Researcher: The target is a bacterial corrinoid adenosyltransferase: MAKIYTKTGDRGDTRLFDGTKVRKHDDRVEAYGDVDELNSFIGAAASFLKDTELPSMLAEIQKDLFSVGAQLADPGFKNQSGAKFQIRKERIEALENAIDRFETELPALRQFILAGGGNAGALLHVARTVCRRAERRVVSLSEKVEVNPNVIEYLNRLSDFLFVIARVVNHREGKQEILW

The starting binder is a nanobody, numbered sequentially: EVQLQASGGGFVQPGGSLRLSCAASGYTRGISLMGWFRQAPGKEREFVSAIRVYGSGRTYYADSVKGRFTISRDNSKNTVYLQMNSLRAEDTATYYCAPGNDIDWLKSPEGVDYWGQGTQVTVSS

Predicted structure:
């Protein structure tokens, strides 16, 4: 079985035969598309920020998402040491540390909040929800093809980060969060 | 898919203490929060407490349990604990644990798609 994965086992081409074509192609395209969309919304949100720290962090995240997208778009990807476009655990830890740091600016959350705020904050909330969709799509894909497990963990942490900084940005701009 | 097992319920007198455990197995990389809910007979499920399972482990509590309940985690065992002190009759309920990625979603019963078996806590003299 392992040898079947070299050249022909990848196909696997759609031309092999059975009528129930694997929707791997569609799932991969959908996962890449969701990550690309996420990346675009992060860029849009960053365009409303004037300071240097948050736009810089978001730019690094956009570079990470480029690597994630390139990996997802590669039908020949193998999860191995030295693989191109890996997301290293240090990038996940950076998100975790940033979440802890930025949360110190926020009051304790006692109730649900409505997603919204100023332009940057609202767009960061959109990016958060797109990030959650991208994570679900990658999980579904990972049931069918090899995906670096750090990708799923990264997207999970990124959605938490986007929630935190949407709140931080609104707080810094004096925008009231609507409690529900 | 993640599988959760809540345990540690029992009978206790008012003022007593009990420690609940929630062990997670299966796919755990997709969760960032573990939460406790409870449901008393004839009432809706309500949020009790949650903890972030990474980083500093930020904790969240319902107002009704603050100062009496403490949530903690042991990541080496993928297990979250709820230490319940100064128990009252109104704490009597079935306690459930659930995973989550967003505290807003975790605090809502609608945000939790899967409820495992709960563990019964009964506070009675």
């Amino acid at each position: 079985m392992a040898k079947i994965y070299t050249k022909t086992g990848d196909r696997g081409d759609t031309r092999l035969f059975d009528g129930t074509k694997v929707r791997k192609h569609d799932d991969r395209v959908e996962a890449y598309g969701d990550v690309d969309e996420l990346n675009s919304f992060i860029g849009a949100a960053a365009s409303f920020l004037k300071d240097t720290e948050l736009p810089s962090m978001l730019a690094e995240i956009q570079k990470d998402l480029f690597s994630v997208g390139a990996q997802l778009a590669d039908p020949g990807f193998k999860n191995q040491s030295g693989a191109k476009f890996q997301i290293r655990k240090e990038r996940i830890e950076a998100l975790e540390n940033a979440i802890d740091r930025f949360e110190t600016e926020l009051p304790a959350l006692r109730q649900f909040i409505l997603a919204g705020g100023g332009n940057a904050g609202a767009l960061l909330h959109v990016a958060r929800t797109v990030c959650r969709r991208a994570e679900r799509r990658v999980v579904s894909l990972s049931e069918k093809v090899e995906v670096n497990p750090n990708v799923i963990e990264y997207l999970n942490r990124l959605s938490d980060f986007l929630f935190v900084i949407a709140r931080v940005v609104n707080h810094r701009e004096g925008k009231q969060e609507i409690l529900w | 898919e993640v599988q959760l097992q809540a345990s540690g319920g029992g009978f206790v007198q008012p003022g007593g203490s009990l420690r609940l455990s929630c062990a997670a197995s299966g796919y755990t990389r997709g969760i960032s929060l573990m939460g406790w809910f409870r449901q008393a007979p004839g009432k809706e499920r309500e949020f009790v407490s949650a903890i972030r399972v990474y980083g500093s482990g930020r904790t969240y509590y319902a107002d009704s349990v603050k100062g009496r309940f403490t949530i903690s985690r042991d990541n080496s065992k993928n297990t979250v604990y709820l230490q319940m002190n100064s128990l009252r009759a109104e704490d009597t309920a079935t306690y459930y644990c659930a995973p989550g990625n967003d505290i807003d979603w975790l605090k809502s019963p609608e945000g939790v798609d899967y409820w495992g078996q709960g563990t019964q806590v009964t506070v009675s003299s």

Modeller: All structures and binding effects here are computational predictions, not experimental measurements.

Researcher: The first round is S32F+Y54W. Binder Ser32 in CDR1 and Tyr54 in CDR2 both hydrogen-bond to target Asp160, and Tyr54 lies against target Glu96, Ile99 and Arg157. Does the variant enhance predicted binding?

Modeller: No, it reduces it, and no reliable pose emerges. Both edits add bulk and remove a hydroxyl, so Asp160 plausibly loses its partners. The starting design remains the reference.

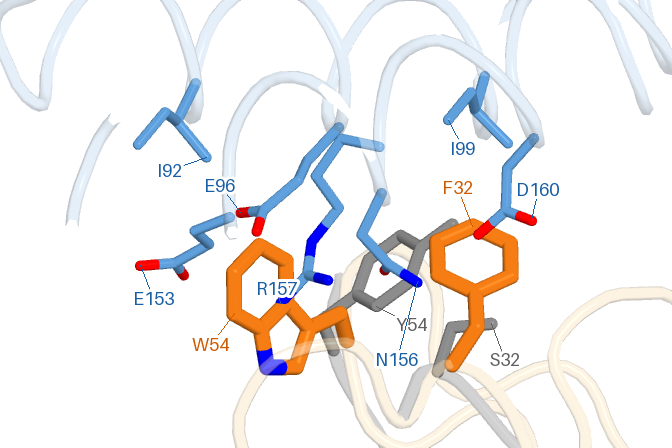
S32F+Y54W on the earlier pose near target Ile99, Arg157 and Asp160, with old side chains gray, new ones orange and target residues blue. Only one of the repeated predictions is pictured each time, with dashes for its possible hydrogen bonds; the text follows the consensus of the predictions, so the two can differ.

Researcher: Binder Arg58 forms a salt bridge with target Glu103, while Asp104 in CDR3 grazes target Phe112. Would R58N+D104L make the binder better?

Modeller: Probably not; it looks about the same, so neither edit stays. Asn58 hydrogen-bonds to Glu103, and Leu104 finds no stable partner. A neutral polar contact may substitute for the salt bridge.

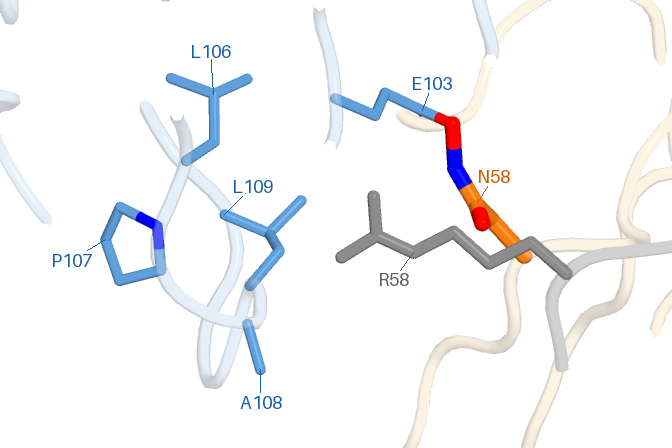
R58N beside target Glu103 and Leu109.

Researcher: Binder Ser56 holds target Asp100 through backbone and side chain; Asn101 only brushes target Arg132, Asn156 and Asp160. With S56G+N101R, do we lose predicted affinity?

Modeller: No, we gain it, and this becomes the reference. Gly56 keeps only the backbone bond. Arg101 pairs with target Glu135 and Asp160 and hydrogen-bonds to Ser159, which probably outweighs its closeness to positive Arg132. Elsewhere, binder Trp105 meets target Phe112, and binder Arg29 loses its salt bridge to target Glu153.

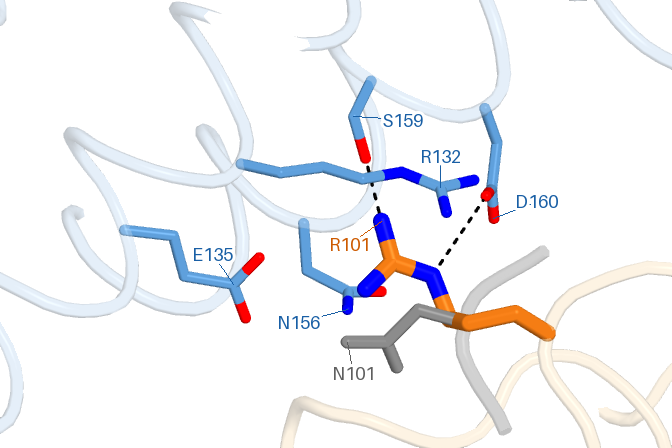
N101R among target Arg132, Glu135, Ser159 and Asp160.

Researcher: Y54R+R58N+R101Y replaces the ring against target Ile99 and the arginines pairing with target Glu103, Glu135 and Asp160. How should it rank in predicted binding?

Modeller: Far below the reference, with no trustworthy placement. Asn58 was tolerated earlier, so suspicion falls on the other two: Arg54 could clash in charge with target Arg157, and Tyr101 cannot form salt bridges.

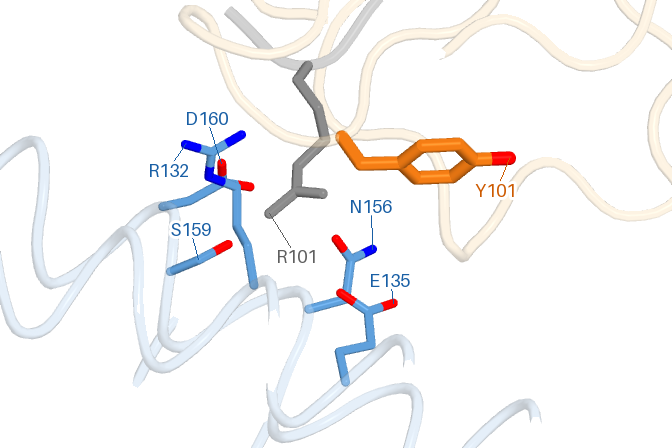
R101Y with target Arg132, Glu135 and Asp160.

Researcher: Binder Gly55 skims target Glu96 and Asp100, Arg58 engages target Glu103, and Lys107 hydrogen-bonds to the backbone of target Leu109. True or false: G55R+R58F+K107L is predicted to bind less tightly than the reference.

Modeller: True, and its position on the target is uncertain. Two polar contacts give way to hydrophobic side chains while a glycine gains bulk. Any of these could be responsible.

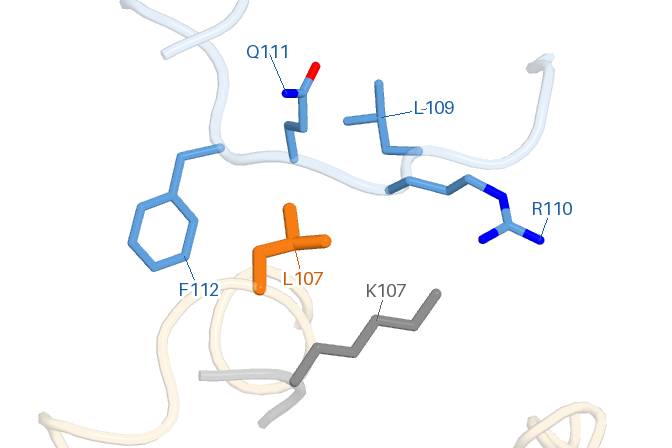
K107L laid onto the earlier pose, by target Leu109 and Phe112.

Researcher: Binder Ser32 and Arg101 both reach target Asp160. Does S32Q+R101K enhance predicted binding?

Modeller: No, it reduces it greatly, leaving no dependable pose. Polarity and charge are conserved, so shape may matter: glutamine is longer than serine, and lysine lacks arginine's broad, forked tip.

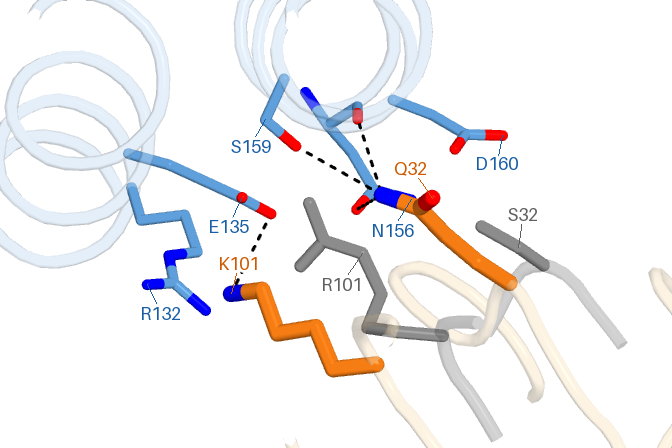
S32Q+R101K near target Glu135, Asn156 and Asp160.

Researcher: Would Y54L+K107M make the binder better? Tyr54 covers target Ile99 and bonds to Asp160, while Lys107 bonds to target Leu109.

Modeller: Probably not; it looks far worse, and the docking is unresolved. Leucine offers neither ring nor hydroxyl, a likely cost, though Met107 may contribute.

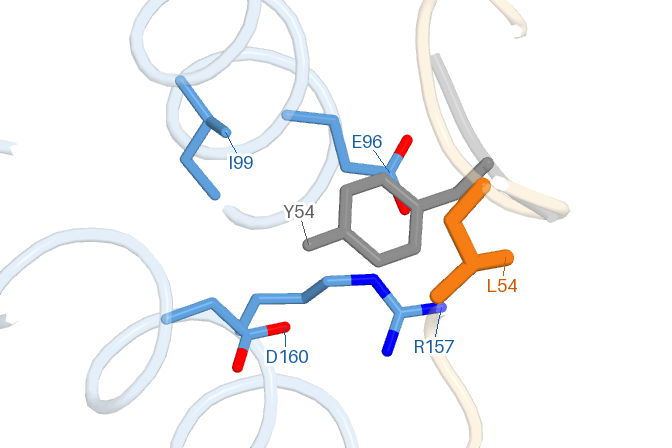
Y54L laid onto the earlier pose, by target Glu96, Ile99, Arg157 and Asp160.

Researcher: In CDR3, Ile103 has no lasting target contact, and Lys107 has its bond to target Leu109. With I103L+K107F, do we lose predicted affinity?

Modeller: No, we gain it, and both edits join the reference. Leu103 rests against target Asp160 and Phe163, its backbone bonding to Asp160. Phe107 spreads along the target loop from Leu109 to Phe112. This hydrophobic coverage probably helps, but other contacts shift too. Binder Arg52 and Asp104 gain salt bridges to target Asp100 and Arg128 respectively, while binder Arg101 leaves target Arg132, Glu135 and Ser159.

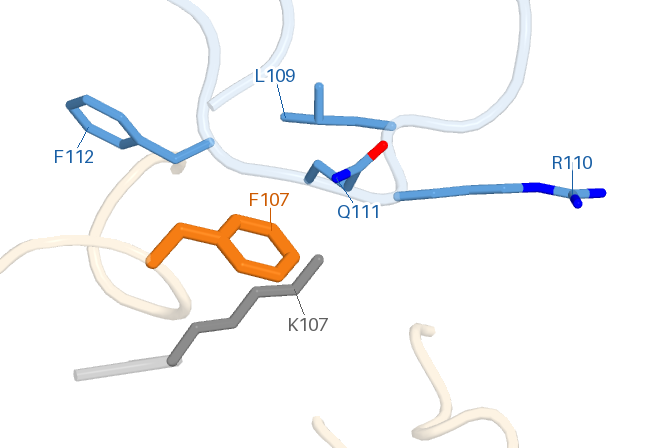
K107F along target Leu109 to Phe112, with the old binder laid onto the new pose.

Researcher: S32R+R58E changes the binder's partners for target Asp160 and Glu103. Where should it rank in predicted binding?

Modeller: Far below the reference, without a credible pose. Glu58 would face a like charge, and Arg32 may be too large. Every enlargement of Ser32 so far has fared poorly, though always alongside another edit.

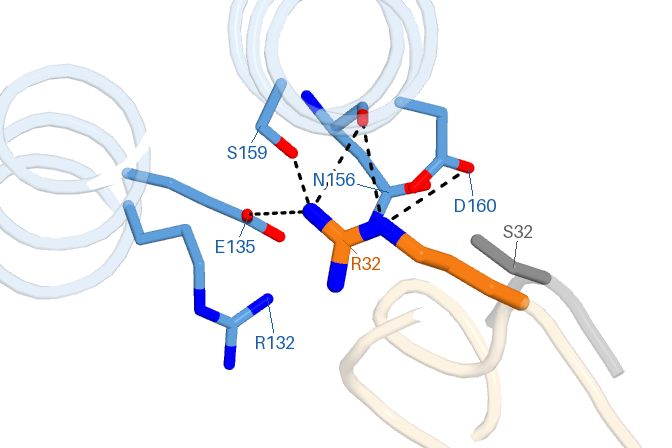
S32R near target Asn156 and Asp160.

Researcher: Tyr54 still bonds to target Asp160, and binder Asp102 pairs with target Arg132. True or false: Y54W+D102E is predicted to bind less tightly than the reference.

Modeller: True. Trp54 still covers target Glu96, Ile99 and Arg157 but loses the Asp160 bond. Glu102 touches Arg132 without the salt bridge and approaches negative target Glu135. Both larger residues seem to misplace their polar groups.

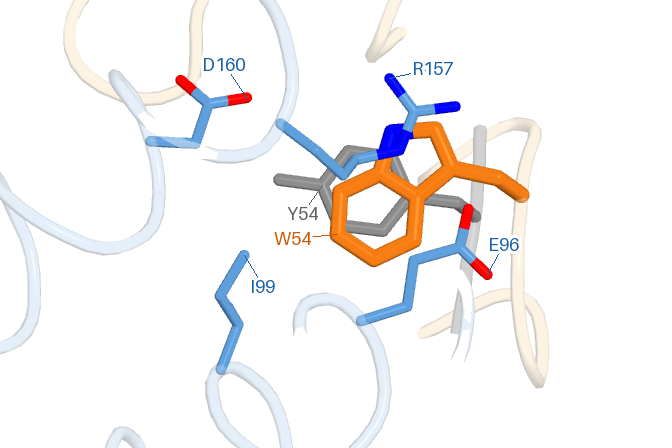
Y54W with target Glu96, Ile99, Arg157 and Asp160.

Researcher: Gly30's backbone bonds to target Asn156. Binder Asp104 pairs with target Arg128 and Arg132 and touches Phe163, while Ser108 has no regular partner. Does G30S+D104A+S108L enhance predicted binding?

Modeller: Yes, and it becomes the reference. Ser30 keeps the backbone bond, Ala104 nestles against target Arg128 and Phe163, and Leu108 and Trp105 both meet target Phe112. Nonpolar packing may more than repay the lost salt bridges, though no edit is isolated.

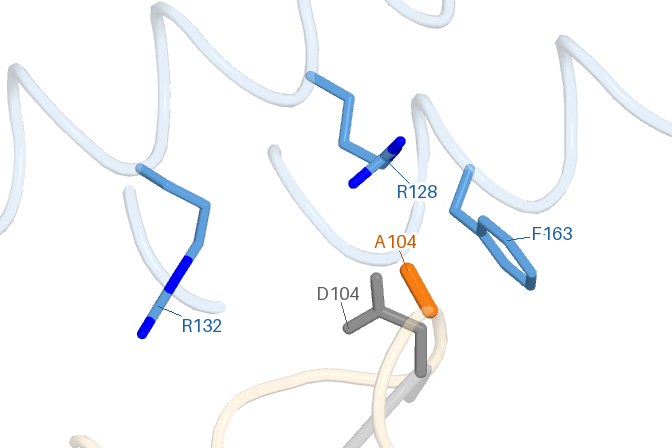
D104A beside target Arg128, Arg132 and Phe163.

Researcher: Binder Arg29 again pairs with target Glu153, and Gly56 has its backbone bond to target Asp100. Would R29G+G56S make the binder better?

Modeller: Probably, yes; both edits carry forward. Gly29 hardly reaches Glu153, while Ser56 restores the side-chain bond to Asp100. That bond may help, and the Arg29 salt bridge appears expendable. It also suggests Arg101 drove the gain in round three.

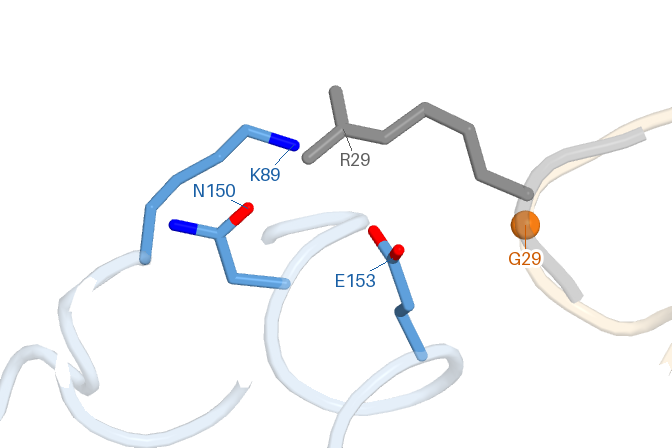
R29G near target Lys89, Asn150 and Glu153.

Researcher: Arg58 still pairs with target Glu103, and binder Gly100 makes no persistent contact. With R58T+G100R, do we lose predicted affinity?

Modeller: No, it is roughly kept, and the reference stands. Thr58 only grazes target Asp100 and Glu103, Arg100 finds no partner, and binder Ser30 loses its bond to target Asn156. Again, Arg58's salt bridge seems optional.

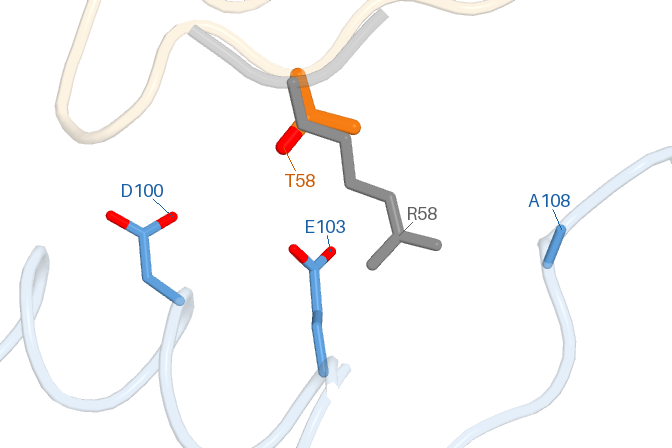
R58T near target Asp100, Glu103 and Ala108.

Researcher: R58T+G100R+G111A repeats those edits and changes binder Gly111, which makes no steady contact either. How should it rank in predicted binding?

Modeller: Below the reference. Thr58 now hydrogen-bonds to target Glu103, and Ala111 stays unengaged. Binder Leu103 leaves target Asp160 and touches Leu109, while binder Arg52 switches from target Asp100 to Asp160. G111A is the only difference from the previous round, so CDR3 may need glycine's flexibility there.

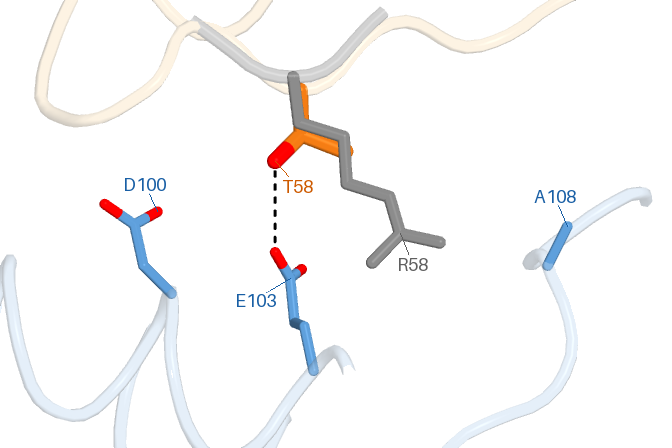
R58T with target Asp100, Glu103 and Ala108.

Researcher: Gly55 skims target Glu96 and Asp100, Ser56 bonds to Asp100, and Phe107 lines target Leu109, Arg110 and Gln111. True or false: G55H+S56R+F107Y is predicted to bind less tightly than the reference.

Modeller: True, by a wide margin. His55 hydrogen-bonds to target Asn97 and Asp100, Arg56 pairs with Asp100, and Tyr107 shifts toward target Ile113 and Phe163. Meanwhile, binder Trp105 and Leu108 leave target Phe112, and Leu103 leaves Phe163. The new contacts apparently cannot compensate for that rearranged packing.

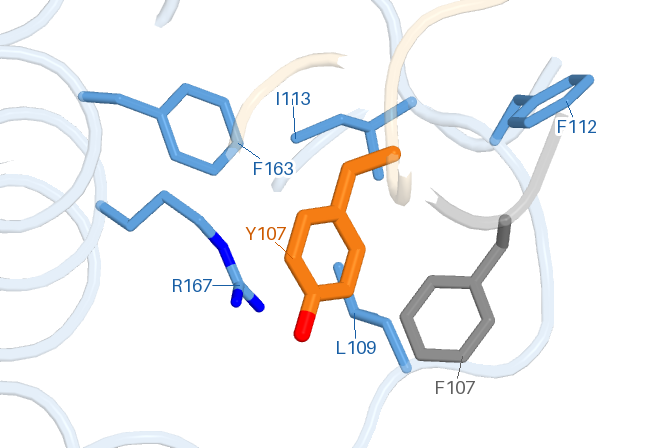
F107Y near target Leu109, Phe112, Ile113 and Phe163, with the old binder laid onto the new pose.

Researcher: Which design is best overall?

Modeller: The round twelve design, which has a confidently modelled interface and is predicted to bind far better than the start. It carries R29G+G30S+N101R+I103L+D104A+K107F+S108L: EVQLQASGGGFVQPGGSLRLSCAASGYTGSISLMGWFRQAPGKEREFVSAIRVYGSGRTYYADSVKGRFTISRDNSKNTVYLQMNSLRAEDTATYYCAPGRDLAWLFLPEGVDYWGQGTQVTVSS

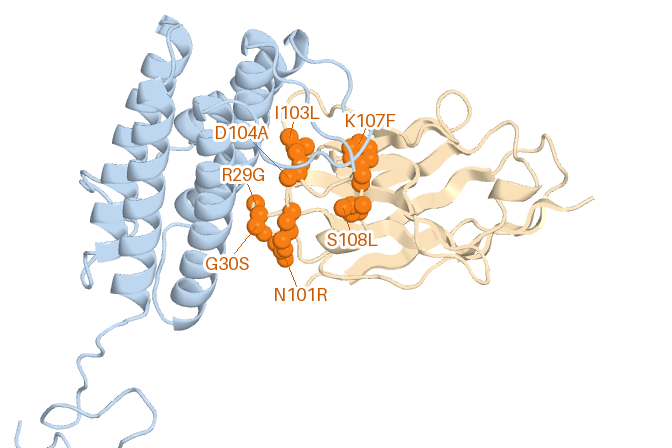
The final complex, with the target pale blue, the binder pale orange and side chains differing from the start as orange spheres.

Researcher: What does this target want from a binder?

Modeller: The predictions favor precise polar contacts on its helices. Small Ser32 and the hydroxyl of Tyr54 serve target Asp160, with the ring covering Ile99 and Arg157. Binder Ser56 and Arg52 hold target Asp100, and short, acidic Asp102 meets target Arg132. Arginine is favored at binder 101, although its final contact is a backbone bond to target Asn156. At binder 58, asparagine or threonine seems tolerable in place of arginine.

They also favor a hydrophobic CDR3: Leu103 and Ala104 against target Phe163, Trp105 and Leu108 against target Phe112, and Phe107 along the loop from target Leu109 to Gln111.

They disfavor bulk at binder 32 and 55, replacing Tyr54 or Gly111, and an acid facing target Glu103. Because edits came in groups, these preferences for individual positions remain inferences.